The target is a bacterial IS200/IS605 family transposase.

Target sequence: MPVRIYAHLTWTTFARLPLIDASIAAFLEKFLGAECERQGTRMLAVEIVRDHVHLLIELPAAYNVPRLVQGLKGASARIANRDHIARHESLRWAQGYDLRSVGQRQLTTVEAYVRNQPAHHKGRGREGRESAPAEPVR

Starting minibinder sequence: DELERLHEEFFELIYTIDIDSKEDVARLKDVMKRMVEAAKKQGKKMKISVTLGRDDEGPYIEFVMSLHDLNQ

All structures and binding effects described here are computed predictions, not experimental measurements.

## Variant 1: K29F

Under K29F, the interface is predicted to become neither stronger nor weaker. Binder position 29 lies in the second helix, and neither lysine nor phenylalanine makes a lasting contact with the target there. The added aromatic surface has no partner, and the starting design remains the current lead.

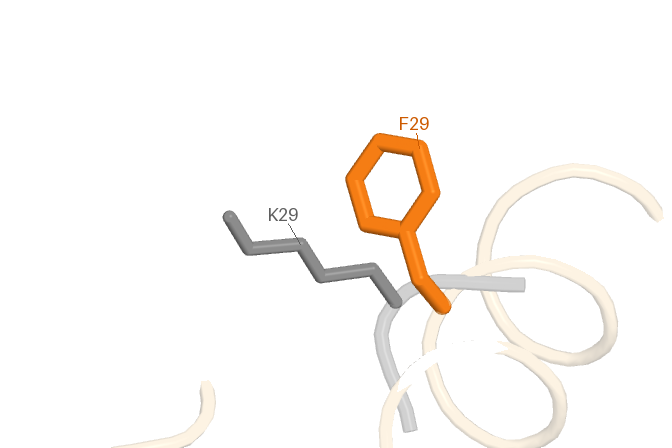
Close-up of K29F, with the old side chain in gray and the new one in orange; target residues, blue in these views, are too distant to appear here. Each close-up shows one of several predicted models, with close polar atoms joined by dashes; the text follows the consensus of the predictions, so the two can differ.

## Variant 2: H7F

The H7F variant's predicted engagement with the target intensifies greatly. In the binder's first helix, His7 rests against target Pro66 and hydrogen-bonds to target Tyr97. Phe7 gives up that bond but covers both Val65 and Pro66, suggesting that this patch favors a nonpolar ring over a polar one. Binder Glu8 also gains contact with target Ala62, while binder Ser66 loses contact with target Asp98. H7F is carried forward in the current lead.

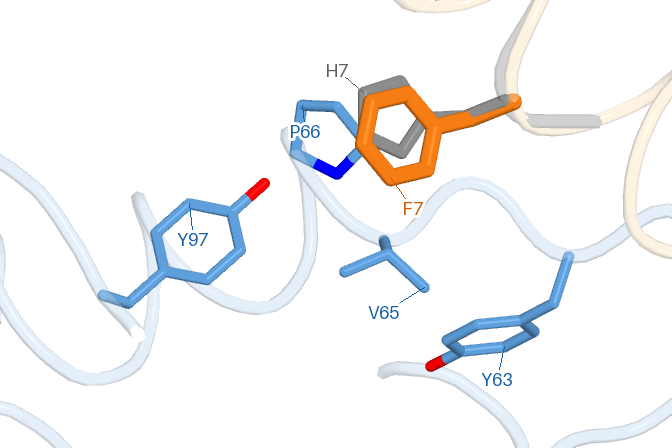
H7F with target Tyr63, Val65, Pro66 and Tyr97, the old binder superimposed on the new model.

## Variant 3: E4Y

Checked in silico, E4Y looks like a major downgrade. Binder Glu4, early in the first helix, lies against target Asn64 and Pro66 and forms a salt bridge with Arg67. Tyrosine touches all three and adds a hydrogen bond to target Gln70, but it cannot pair charges. Losing the acid near Arg67 may outweigh the added contacts. The mutation is dropped.

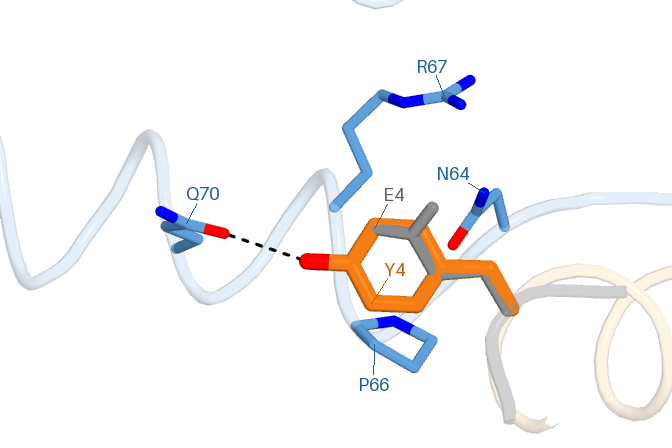
E4Y with target Asn64, Pro66, Arg67 and Gln70.

## Variant 4: E62Q/S66A

With E62Q/S66A, the modelled interface becomes much weaker. Both positions lie on the binder's second strand, which pairs with a target strand. Residue 62 only grazes target Ser101 before and after, and loses a marginal contact with Ser131. Residue 66 stays at the fringe of target Tyr97 and Asp98. The pair removes a charge and a hydroxyl, but the contacts do not explain so large a loss or assign it to either mutation. Neither is kept.

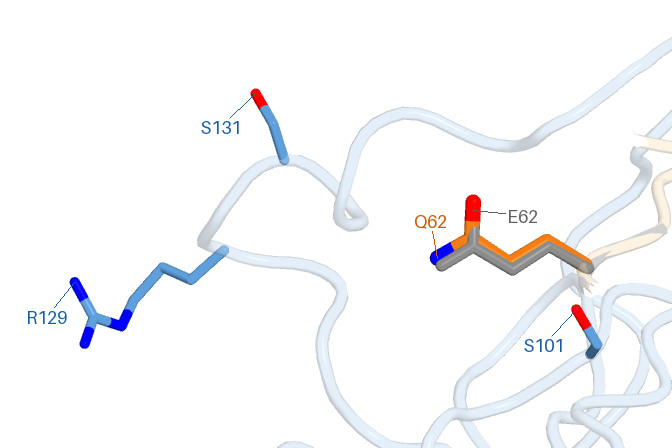
E62Q with target Ser101, Arg129 and Ser131.

## Variant 5: L67Y

The L67Y variant's computed engagement fades sharply. Leu67, on the binder's second strand, forms a backbone hydrogen bond with target Tyr97 and sits against that residue. Tyr67 preserves both interactions, so the contacts leave the decline unexplained. The larger, more polar side chain may fit the space less well. The current lead keeps leucine.

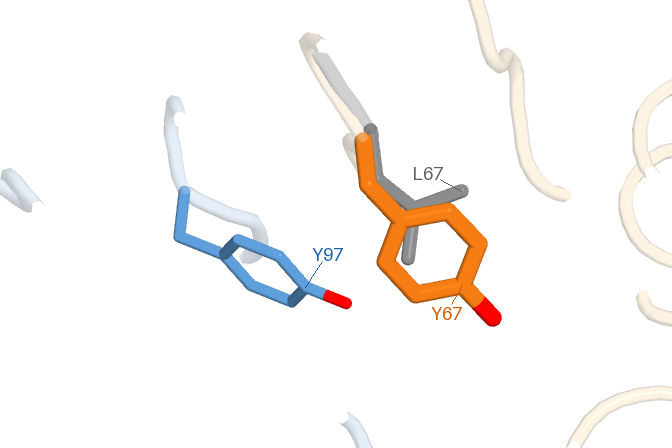
L67Y with target Tyr97.

## Variant 6: M65I

In silico, M65I looks like an upgrade. Both methionine and isoleucine at this second-strand position hydrogen-bond through the backbone to target Leu99 and make nonpolar contact with it. Isoleucine is branched at its beta carbon and favors strand geometry, so it may steady the pairing. Elsewhere, binder Ser66 gains a hydrogen bond to target Asp98, and binder Glu57 reaches target Arg105. M65I joins H7F in the current lead.

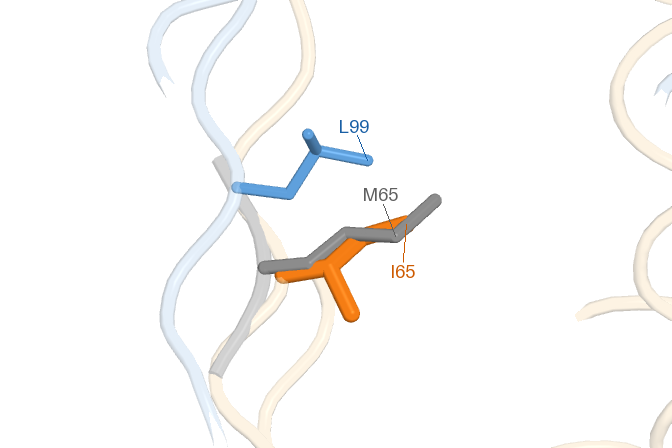
M65I with target Leu99.

## Variant 7: H68R

Under H68R, predicted binding stays about level. His68, on the binder's second strand, touches target Tyr97 and hydrogen-bonds to Asp98. Arginine instead bonds to the Tyr97 backbone and forms a salt bridge with Asp98, while binder Glu57 loses contact with target Arg105. One polar arrangement appears to replace another of similar value, and the current lead retains histidine.

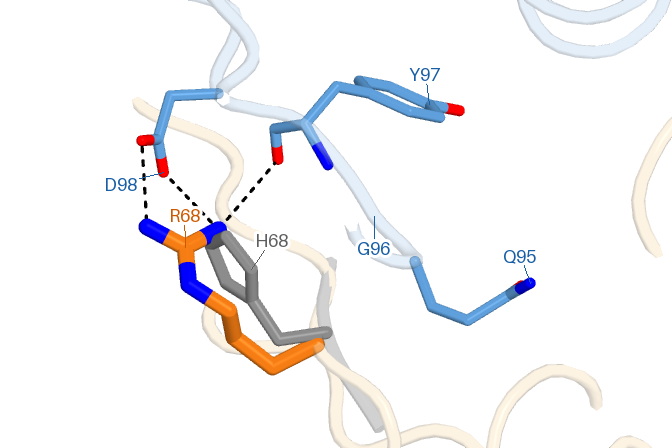
H68R with target Gln95, Gly96, Tyr97 and Asp98.

## Variant 8: T51H

The T51H variant's engagement likely remains steady in the model. Position 51 is on the binder's first strand, where neither threonine nor histidine holds a persistent contact with the target. That probably explains the tolerance for a larger side chain. The mutation is not adopted.

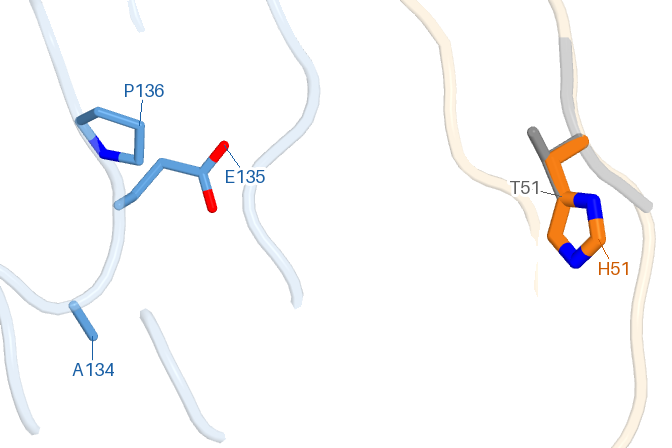
T51H with target Ala134, Glu135 and Pro136.

## Variant 9: E62D/D69P

Evaluated computationally, E62D/D69P looks like an improvement. On the binder's second strand, Glu62 only brushes target Ser101, whereas the shorter Asp62 hydrogen-bonds to it. Pro69 keeps the contact that Asp69 makes with target Gln95, and neighboring binder His68 gains contact with target Gly96. A better-placed carboxylate and a more rigid strand end could each help, but their contributions are not separated. Both mutations enter the current lead.

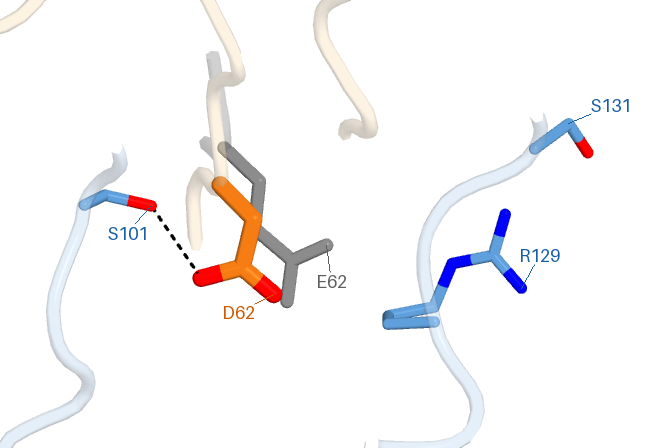
E62D with target Ser101, Arg129 and Ser131.

## Variant 10: I14R

With I14R, the interface is expected to become far weaker. Ile14, in the binder's first helix, nestles against target Ile5, while arginine only skims Ile5 and Ser101. The disruption spreads: binder Phe11 loses target Leu99, and binder Tyr15 loses both its contact with target Pro60 and its hydrogen bond to the Leu59 backbone. A long, charged side chain seems to unsettle this hydrophobic cluster. Ile14 stays.

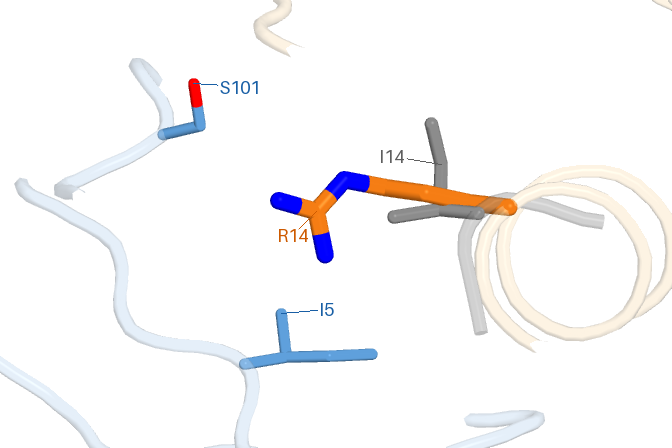
I14R with target Ile5 and Ser101.

## Variant 11: E4R/F11S

The E4R/F11S variant's predicted engagement falls steeply. Both sites are in the binder's first helix. Arg4 retains the contacts of Glu4 with target Asn64 and Pro66 and adds hydrogen bonds to Asn64 and Gln70, but brings positive charge near target Arg67. Phe11 spans target Leu59, Val65 and Leu99, whereas Ser11 offers only a hydrogen bond to the Ala61 backbone.

Binder Glu8 and Glu12 also lose target Ala62, and binder Asp62 loses its bond to target Ser101. An emptied hydrophobic pocket and charge repulsion are both plausible causes, and this variant cannot distinguish them. Both mutations are discarded.

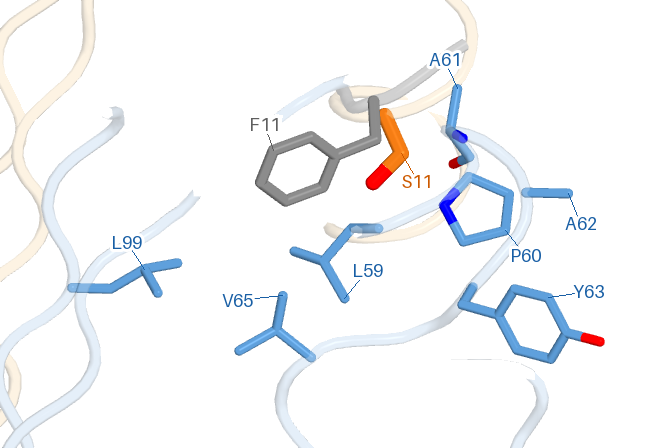
F11S with target Leu59, Pro60, Ala61, Ala62, Tyr63, Val65 and Leu99.

## Variant 12: F7L

In the calculations, F7L looks like a severe downgrade. Binder Phe7 covers target Val65 and Pro66, but leucine reaches only Pro66. Along the same helix, binder Glu4, Glu8 and Phe11 lose target Asn64, Ala62 and Leu59, respectively, although binder Tyr15 gains a bond to the target Pro60 backbone. Since histidine also fares much worse than phenylalanine, the site appears to need a side chain that is both broad and nonpolar. Phe7 is retained.

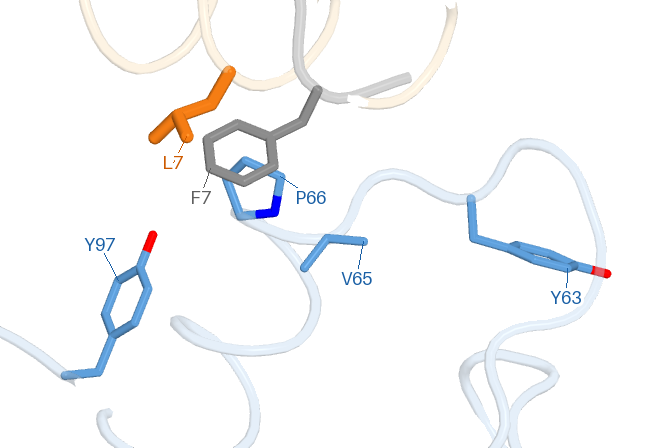
F7L with target Tyr63, Val65, Pro66 and Tyr97.

## Variant 13: F63L/I65T

Under F63L/I65T, predicted binding becomes much weaker, and the binder can no longer be placed reliably on the target. In the current lead, binder Phe63 contacts target Ile5, Leu99, Arg100 and Ser101, and binder Ile65 contacts Leu99. They also anchor the second strand through backbone hydrogen bonds to Ser101 and Leu99, respectively. Reducing nonpolar surface at both sites may undermine that pairing, though the new contacts cannot be interpreted. The pair is not kept.

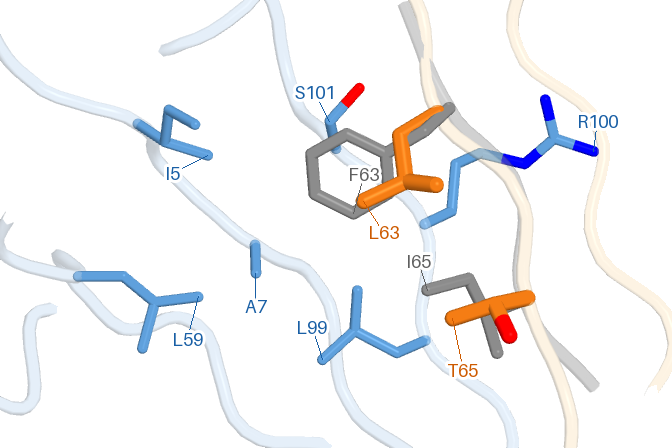
F63L/I65T with target Ile5, Ala7, Leu59, Leu99, Arg100 and Ser101.

## Variant 14: F63L

The F63L variant's modelled engagement fades substantially. Binder Leu63 keeps its backbone bonds and contact with target Ser101 but misses Ile5, Leu99 and Arg100, and binder Phe11 also loses Leu99. The phenyl ring therefore seems to complete a hydrophobic cluster that leucine cannot fill. F63L alone suffices for a large predicted loss, so the separate effect of I65T remains unknown. The current lead keeps Phe63.

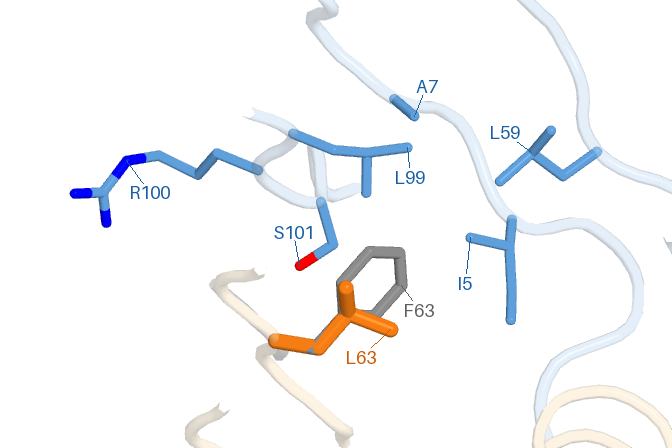
F63L with target Ile5, Ala7, Leu59, Leu99, Arg100 and Ser101.

## Variant 15: S49P

Checked in silico, S49P looks like a wash. Neither residue at this position on the binder's first strand engages the target consistently. Proline often disturbs strands, and here binder Asp62 loses its bond to target Ser101 while binder Phe63 loses contact with target Arg100. The unchanged outcome suggests that these two interactions are not decisive. Ser49 remains.

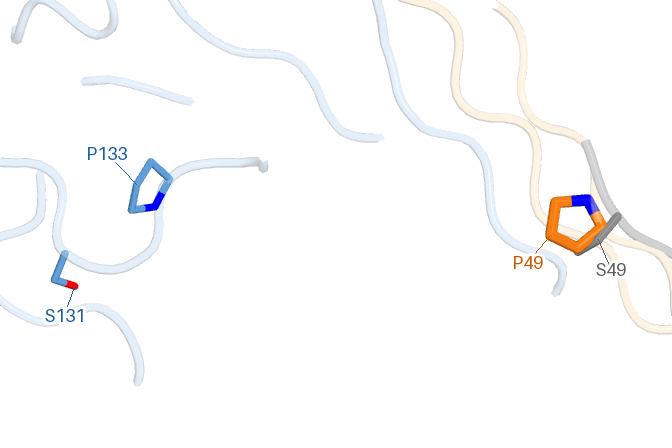
S49P with target Ser131 and Pro133.

## Variant 16: E12S

With E12S, the interface is computed to be about as strong as before. Glutamate and serine at this site in the binder's first helix both touch target Ala62, although the binder's placement shifts. The contact apparently requires neither a charge nor a long side chain. The current lead is unchanged.

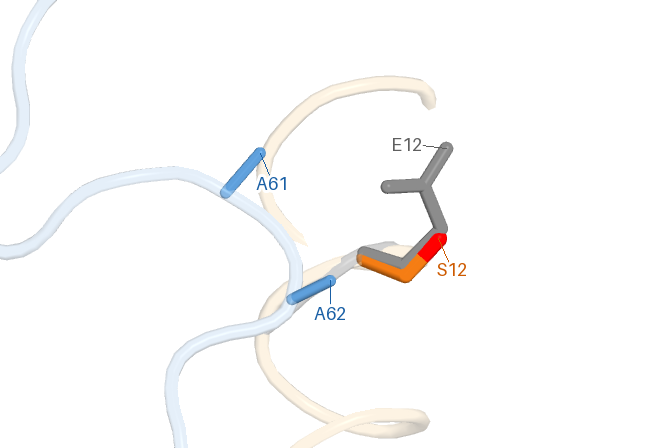
E12S with target Ala61 and Ala62.

## Variant 17: E8N/K33R

The E8N/K33R variant's predicted engagement declines. In the binder's first helix, Asn8 preserves the contacts of Glu8 with target Ala62 and Asn64 and adds a hydrogen bond to the Asn64 backbone. Binder position 33, in the second helix, stays clear of the target as lysine or arginine. Binder Glu4 even gains a salt bridge with target Arg67, so the contacts do not account for the decline. Asparagine's lower helix propensity might contribute, but neither mutation is isolated, and neither is kept.

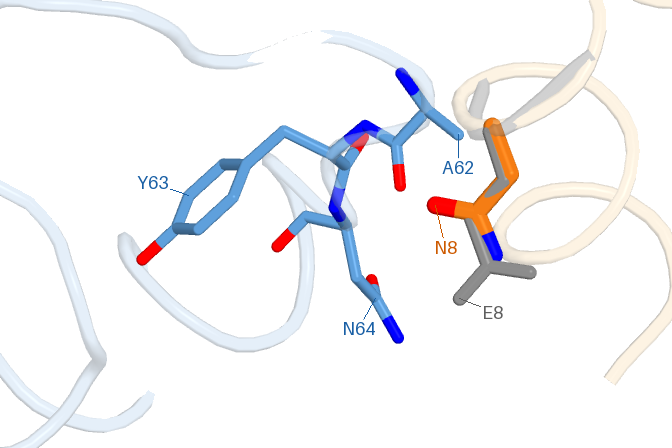
E8N with target Ala62, Tyr63 and Asn64.

## Final design

The best design is variant 9, which carries H7F/E62D/M65I/D69P. It is predicted to bind far better than the starting design, and its interface is modelled with confidence.

Final sequence: DELERLFEEFFELIYTIDIDSKEDVARLKDVMKRMVEAAKKQGKKMKISVTLGRDDEGPYIDFVISLHPLNQ

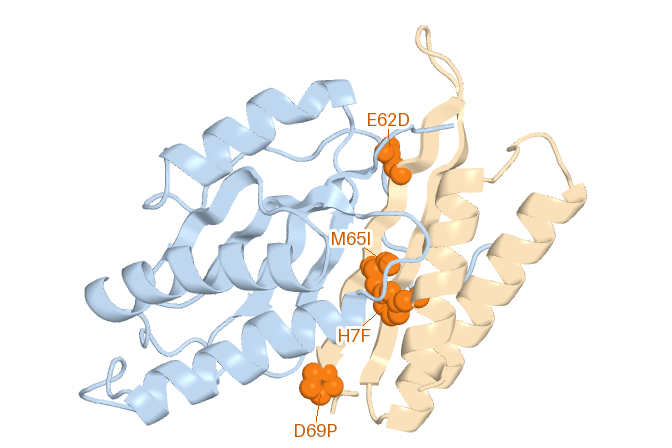
The final complex, with the target in pale blue, the binder in pale orange and the side chains that differ from the start as orange spheres.

## What the predictions favor

The predictions favor a binder that combines a hydrophobic helix face with a strand paired to target residues 97 to 101. On the helix, binder position 7 does best with phenylalanine over target Val65 and Pro66, and position 14 with a nonpolar side chain against target Ile5. Binder Phe11 bridges target Leu59, Val65 and Leu99, and binder Tyr15 bonds to the backbone of target Ile5 and Leu59, though neither is tested alone. Glutamate is preferred to tyrosine at binder position 4, near target Arg67.

On the strand, binder positions 63, 65 and 67 supply backbone bonds to target Ser101, Leu99 and Tyr97, and favor phenylalanine, isoleucine and leucine, respectively. Binder Asp62 and Pro69 help as a pair. Binder Ser66 and either histidine or arginine at 68 provide polar partners for target Asp98, while the binder loop residues Asp55 and Asp56 form salt bridges with target Arg105.

The changes to avoid are shrinking Phe7 or Phe63 to leucine, placing arginine at position 14, and introducing tyrosine at 4 or 67. Added hydrogen bonds or salt bridges do not reliably improve predicted binding, and the substitutions tried at binder positions 12, 29, 49 and 51 make little difference.